# Mutating a minibinder against a polymerase nucleotidyl transferase domain-containing protein

The target is a polymerase nucleotidyl transferase domain-containing protein.

Target sequence: MSKIATVEDGVRLCKQLYPLLKTVGLFPALSGGLLYKEGERKDIDIVIFRHRQDLEAFEMNDVIVQVCFKACGVEITNFYGFVTKAKWEGFDVDFFNPETKITNLEDVYE

Starting binder sequence: NKYYIQEIYKGILKLADEYSKRTGNKRAPRILLKMIARMSDEDAARIFREAASADSPLEAFKKLFRLAKEFFKENFGEEAFEEVLRF

A model of the two together, with the target as the first chain:
Amino acid sequence: MSKIATVEDGVRLCKQLYPLLKTVGLFPALSGGLLYKEGERKDIDIVIFRHRQDLEAFEMNDVIVQVCFKACGVEITNFYGFVTKAKWEGFDVDFFNPETKITNLEDVYE
Amino acid sequence: NKYYIQEIYKGILKLADEYSKRTGNKRAPRILLKMIARMSDEDAARIFREAASADSPLEAFKKLFRLAKEFFKENFGEEAFEEVLRF
């Protein structure tokens, strides 16, 4: 059973991730329900951005991202199209790369 | 100690980034990180600390790569290492 998250949990995760992600030209941003809606949420939603657009594009399954997440105790559990599912300290976390290219319609197919 | 472990991984990432920028070789750093990702935090930290004694960041990366390769082959086998190389 996953923990219920507060804004403070999401902020804490972003602060832990930032020093690692910054080293590789990326940064996290809190988003979704924790940012835009009041109250506790079932998921922490975080967007991962390139620091600059002239840096190389990244994929969420890139080993560089995996090492950053490993360093912070974030366990990726699945990839569902543009959403990367993970666990952190018993919380469910959804990571998004806004630059994710969906090359097939598999995510919309039953 | 999570703080200490995070500093170890940040150090590894910095060596990998500097090697890529200084040499243009992006493949070797990615192979290293694939090996590191499969290690325990304790093993990764031990190997990094040994490599960090080198005289320069480039030499530290080369030593880190060698130590990681030796550890990986010994603990996961030659076939697993060959799979890492194919990425």

All structures here are computed, so every effect on binding is a prediction rather than a measurement.

1. The first round makes Ile8Val, Lys10Gln and Ala37Leu in the binder, which scores above the starting design and becomes the running best. Ala37, on helix 2, only grazes the target, whereas Leu37 packs against target Val63, Gln66, Val67 and Lys70 and adds a backbone hydrogen bond to that lysine. On helix 1, Gln10 replaces glancing contacts with hydrogen bonds to target Thr23 and the Pro19 backbone. Position 8 makes no steady contact. The fuller packing and the new hydrogen bonds could both contribute.

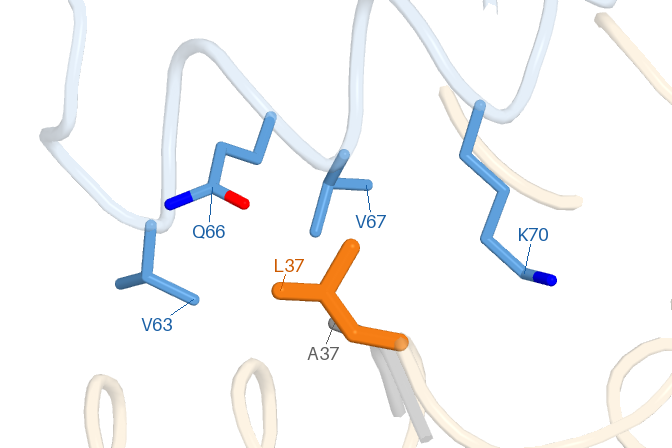
Ala37Leu, with the old side chain in gray, the new one in orange and target Val63, Gln66, Val67 and Lys70 in blue. These views use one predicted model apiece and draw its polar contacts as dashes; some don't hold up in repeat predictions, and the text doesn't count them.

2. Asn1Ser and Asp17Thr together are predicted to be helpful, and both are carried forward. Position 1 stays free of the target, while Thr17 brushes target Thr23 and Val24, where the aspartate had no lasting contact. A neutral side chain may suit that partly nonpolar edge better. However, binder Gln6 loses its packing on target Leu20 and binder Asp41 its salt bridge to target Lys70, so the contacts do not readily explain the gain.

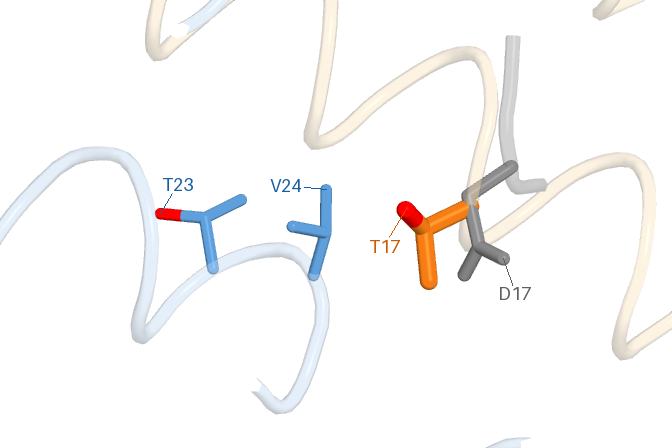
Asp17Thr beside target Thr23 and Val24.

3. With Tyr9Gln, Leu13Gly and Lys14His, the design scores far below the running best, which stands. All three original residues pack from helix 1: Tyr9 on target Lys70 and Ala71, Leu13 on target Val24 and Val67, and Lys14 on target Thr23. The mutant cannot be placed reliably on the target. Removing a ring and a leucine probably strips away useful packing, and glycine may also loosen the helix.

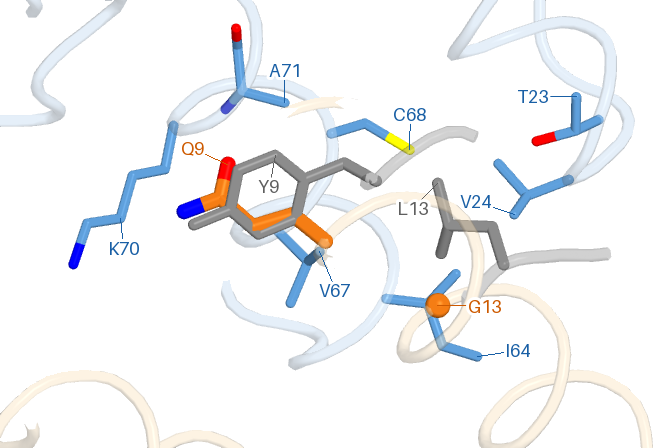
Tyr9Gln and Leu13Gly with target Thr23, Val24, Ile64, Val67, Cys68, Lys70 and Ala71.

4. Arg30Glu and Asp41Asn leave the design about level with the running best and are not kept. Glu30 touches target Val63 more lightly than the arginine does, and position 41 still only skims target Lys70. Binder Gln6 and Tyr9 gain packing on target Leu20 and Val67 respectively, while binder Gln10 loses its hydrogen bond to target Thr23. Either these shifts cancel or neither charge matters much.

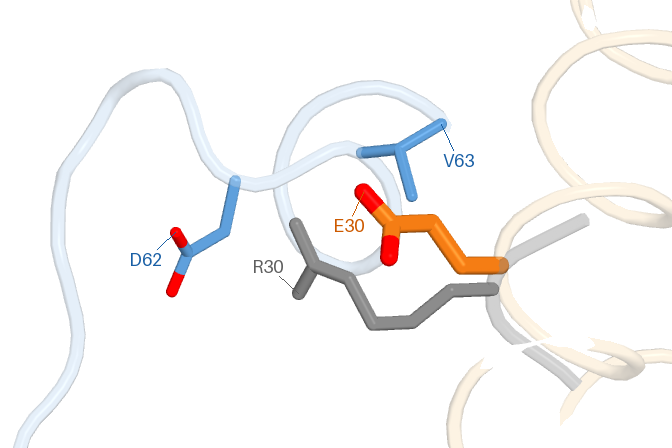
Arg30Glu near target Asp62 and Val63.

5. The combination of Lys2Leu, Leu37Phe and Met39Gln is predicted to be very harmful and is dropped. Leu2 cannot form the lysine's salt bridge to target Glu89. Phe37 still meets target Val63, Gln66 and Val67 but lets go of Lys70, and the backbone hydrogen bond from binder position 39 to that lysine also disappears. Helix 1 changes partners too, with Gln10 leaving target Pro19 and Thr23 for the Ala71 backbone. The larger ring may be unseating the binder, though this round cannot isolate it.

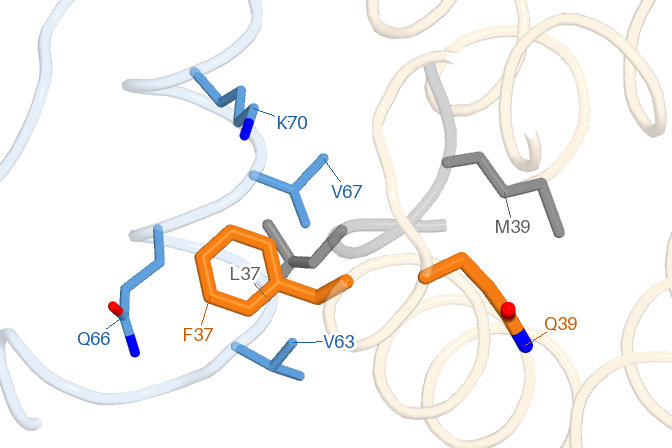
Leu37Phe and Met39Gln with target Val63, Gln66, Val67 and Lys70.

6. Gln6Trp, Lys14Ser and Ile36Arg score far below the running best and are discarded. Trp6 packs on target Pro19 and Leu20, where glutamine made only light contact with the surface. However, Ser14 retains little of the lysine's contact with target Thr23, and Arg36 loses a slight touch on target Lys70. Binder Lys2 also loses its salt bridge, and the hydrogen bonds from binder Gln10 to target Pro19 and binder Met39 to target Lys70 break. The added bulk apparently does not repay these losses.

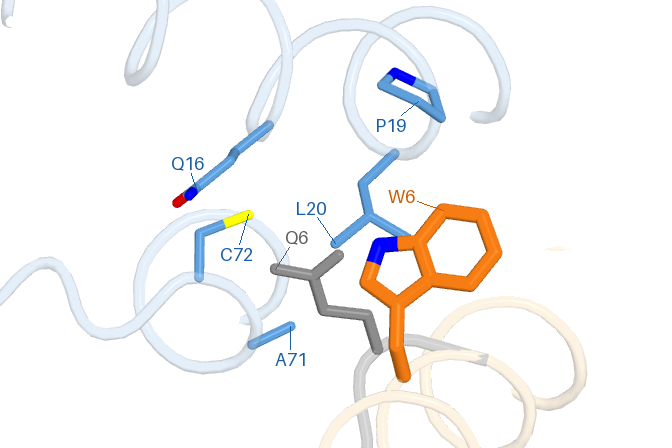
Gln6Trp among target Gln16, Pro19, Leu20, Ala71 and Cys72.

7. Pairing Tyr9Asn with Lys34Arg is predicted to be harmful, so the running best is unchanged. Arg34 rests on target Val63 just as the lysine does. Asn9 keeps contact with target Ala71 but no longer packs on Lys70. That makes position 9 the likelier cause, since a tyrosine ring can lie along the hydrocarbon stem of a lysine, while a short amide offers little comparable surface.

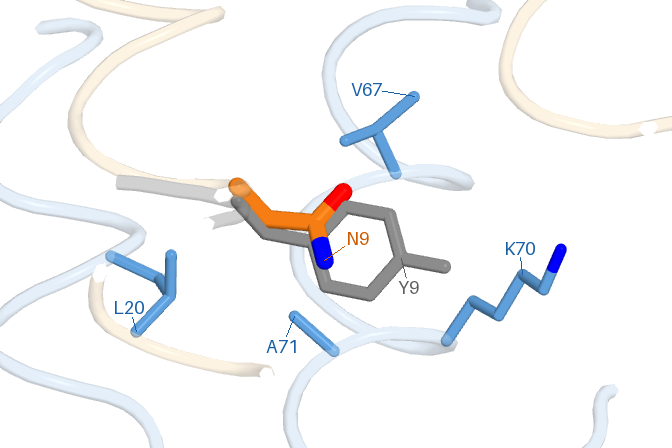
Tyr9Asn with target Leu20, Val67, Lys70 and Ala71.

8. A design carrying Gln6Arg, Arg30Glu and Phe72Tyr scores above the running best and takes its place. Arg6 turns the glutamine's passing contacts into packing on target Gln16, Leu20 and Cys72. No salt bridge appears, so its length may matter more than its charge. Glu30 keeps the packing on target Val63, although binder Lys34 loosens there, and binder position 72 has no steady target contact. Arg6 is the most plausible source of the gain, but it is not tested alone.

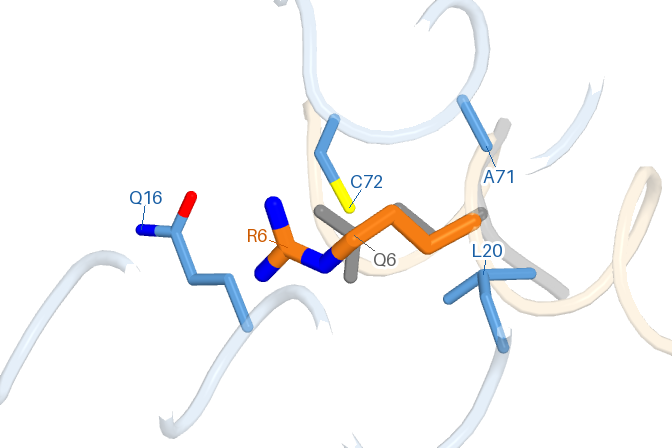
Gln6Arg with target Gln16, Leu20, Ala71 and Cys72.

9. Ile5Thr, Arg6Leu and Phe71Val put the design below the running best and are not retained. Leu6 packs on target Leu20, Ala71 and Cys72 but gives up the arginine's contact with Gln16. Position 5 grazes target Ala71 either way. Binder Phe71, on helix 4, does not engage the target, so shrinking it could instead disturb the binder's own packing. That or the shorter reach at position 6 might explain the decline.

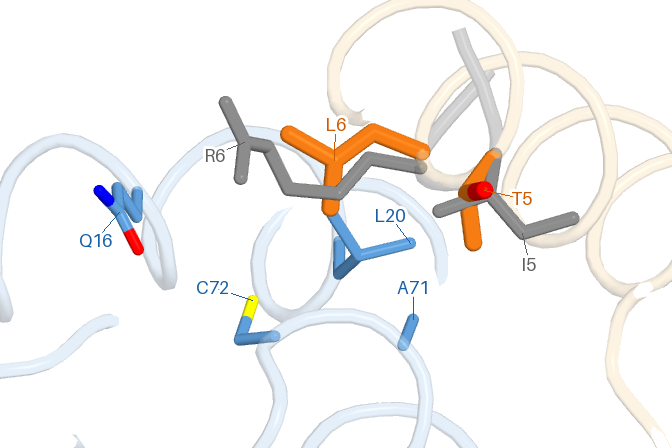
Arg6Leu and Ile5Thr beside target Gln16, Leu20, Ala71 and Cys72.

10. Taken together, Lys2Arg, Lys14Ala and Lys26Asn are predicted to be harmful and are set aside. Lys2 has no steady contact in the running best, whereas Arg2 hydrogen bonds to the backbone of target Ala71 and packs on Cys72. In exchange, Ala14 hardly reaches target Thr23, Asn26 loses the salt bridge to target Glu56, and binder Gln10 loses both its hydrogen bonds. The new contacts near the N terminus seem insufficient to compensate.

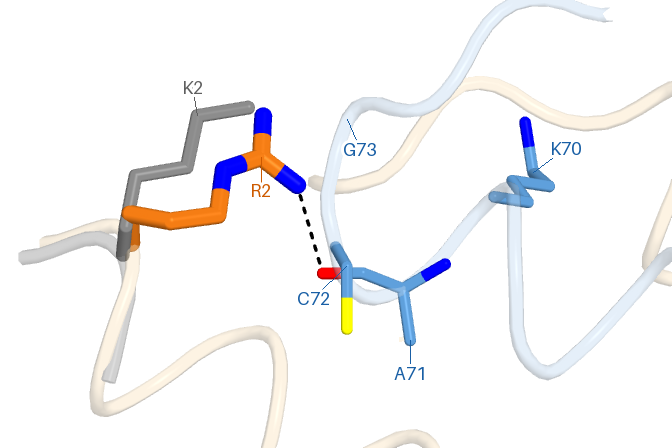
Lys2Arg with target Lys70, Ala71, Cys72 and Gly73.

11. This round combines Arg6Phe, Lys14Leu and Leu37Phe, and it scores far below the running best, so none is kept. Phe6 trades target Gln16 for Pro19, and Leu14 preserves the packing on target Thr23. Phe37 holds on to target Lys70 this time but loses Val63, as does binder Glu30. These changes look modest for so large a drop, although a flat, rigid ring may fit the site at position 37 less closely than leucine.

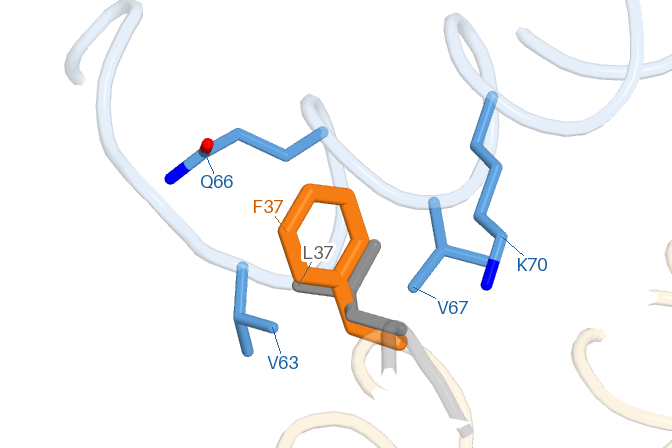
Leu37Phe beside target Val63, Gln66, Val67 and Lys70.

12. Arg6Ser, Ile36Met and Leu37Phe are predicted to be very harmful as a set and are rejected. Ser6 packs only on target Ala71, abandoning Gln16, Leu20 and Cys72, and Met36 loses the faint contact with target Lys70. Phe37 keeps the leucine's packing partners but not its backbone hydrogen bond, while binder Gln10 loses its bond to target Thr23. Phe37 has now accompanied large drops with different companions, which casts suspicion on it without proving the case.

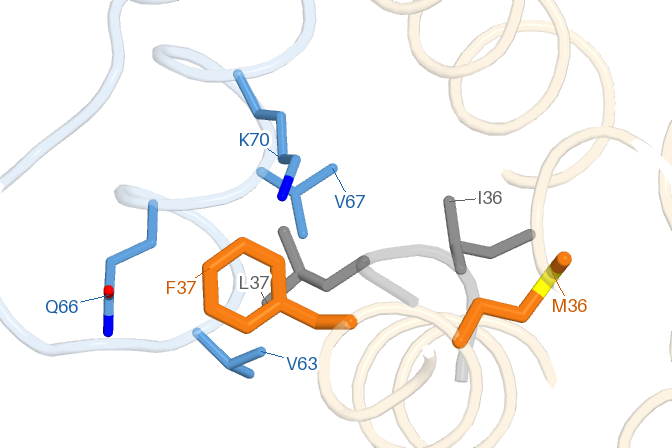
Leu37Phe and Ile36Met with target Val63, Gln66, Val67 and Lys70.

13. Lys21Arg, Glu30His and Glu82Arg are predicted to be harmless but bring no clear gain, and the running best stays. Positions 21 and 82 have no lasting target contact before or after. His30 lies against target Val63 as the glutamate does, suggesting that this contact needs no particular charge. The salt bridge from binder Asp41 to target Lys70 returns without evident benefit.

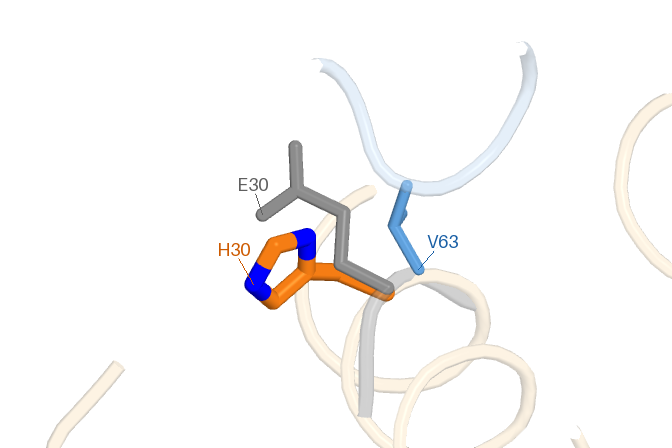
Glu30His next to target Val63.

14. After Tyr9Gln and Lys34Ile, the design scores far below the running best and is discarded. No trustworthy bound arrangement emerges, so only the old contacts can guide us. Lys34 merely brushes target Val63, whereas Tyr9 packs on target Lys70 and Ala71. Loss of the ring is the likelier explanation, consistent with rounds 3 and 7, and here binder Leu13 is still present.

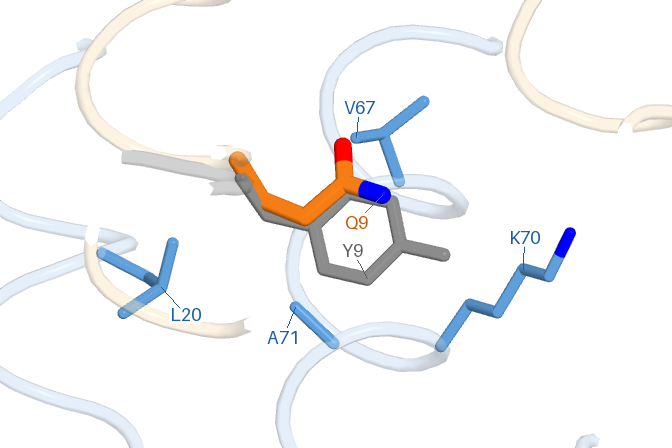
Tyr9Gln with target Leu20, Val67, Lys70 and Ala71.

15. Leu13Trp with Glu30Val is predicted to be very harmful, and neither goes forward. Trp13 adds target Leu20, Ile64 and Cys68 to the leucine's partners, Val24 and Val67, while Val30 only skims target Val63 and Ile64. Along helix 1, Arg6 comes off target Gln16 and Leu20, and Gln10 switches its backbone partner from target Pro19 to Ala71. The indole probably wedges the helix out of position, gaining contacts at its neighbors' expense.

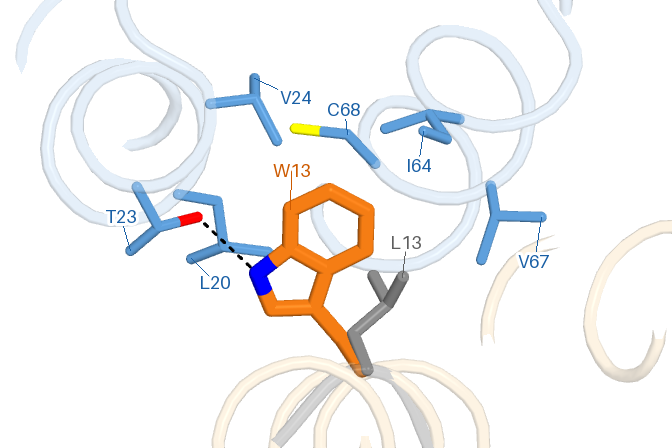
Leu13Trp, with the old binder laid onto the new pose, among target Leu20, Thr23, Val24, Ile64, Val67 and Cys68.

16. The pair Tyr9Gln and Leu37Tyr scores far below the running best and is also dropped. The modeled complex is too uncertain to assign new contacts. Binder Tyr9 and Leu37 both pack on target Lys70, from different helices, so these mutations may undermine that site from two sides. Because Tyr9Gln has already accompanied similar drops, the round says little about Tyr37 itself.

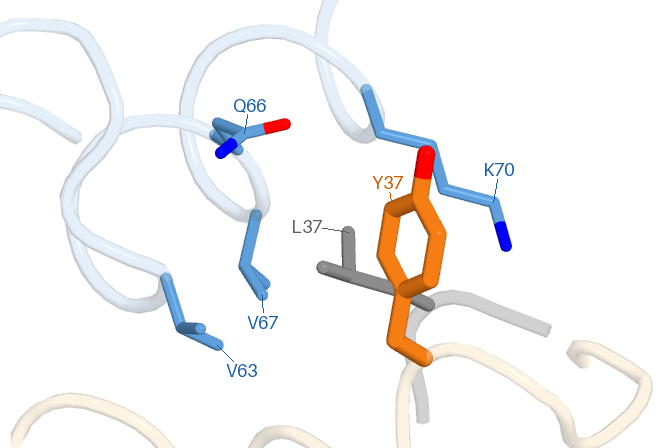
Leu37Tyr with target Val63, Gln66, Val67 and Lys70.

17. Arg6Met and Glu30Arg score about level with the running best and are not adopted. Met6 retains packing on target Gln16 and Leu20, though not Cys72, supporting the idea that a long, flexible chain serves here even without a charge. Arg30 stays on target Val63 and adds a salt bridge to Asp62. Binder Lys2 and Phe87 also pick up contacts with target Gln16 and Val63 respectively, with no net predicted benefit.

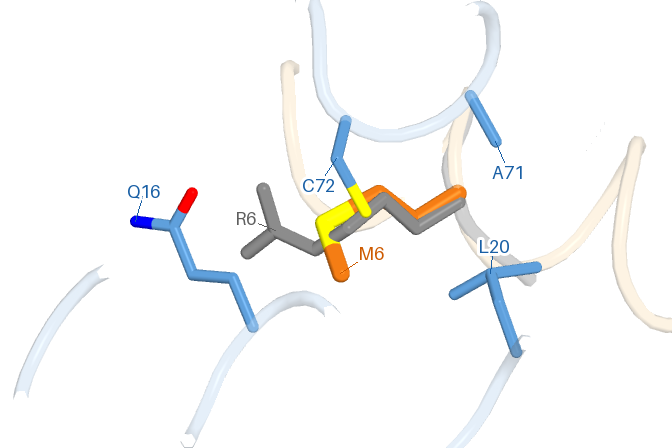
Arg6Met beside target Gln16, Leu20, Ala71 and Cys72.

The best design overall comes from round 8 and carries Asn1Ser, Gln6Arg, Ile8Val, Lys10Gln, Asp17Thr, Arg30Glu, Ala37Leu and Phe72Tyr. It scores far above the starting design, and its interface is predicted with confidence.

Final binder sequence: SKYYIREVYQGILKLATEYSKRTGNKRAPEILLKMILRMSDEDAARIFREAASADSPLEAFKKLFRLAKEFYKENFGEEAFEEVLRF

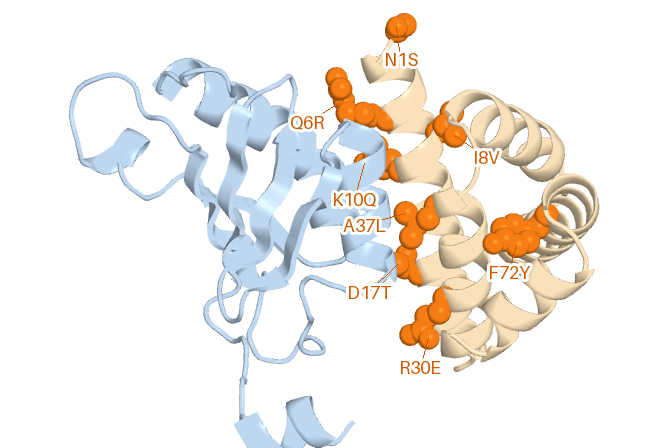
The whole final complex, with the target in pale blue, the binder in pale orange and side chains that differ from the start as orange spheres.

The predictions favor a binder whose first two helices cover the target's largely nonpolar patch around Leu20, Val24, Val63, Val67 and Ala71. Leucines at binder positions 13, 33 and 37 supply the central packing, although position 33 is never varied. Binder Tyr9 and Leu37 pack on target Lys70, which also takes backbone hydrogen bonds from binder positions 37 and 39. At the rim, the favored designs have a long, flexible arginine or methionine at position 6 reaching target Gln16, and a glutamine at position 10 hydrogen bonding to target Pro19 and Thr23. They also keep Lys14 against target Thr23 and Lys26 paired with target Glu56, while position 30 accepts arginine, glutamate or histidine.

Since every mutation arrives with others, these preferences are inferences. With that caution, the predictions argue against small polar replacements for Tyr9, glycine or tryptophan at position 13, and aromatic rings at positions 6 and 37. They favor side chains that fill the available space while leaving the neighboring packing and hydrogen bonds in place.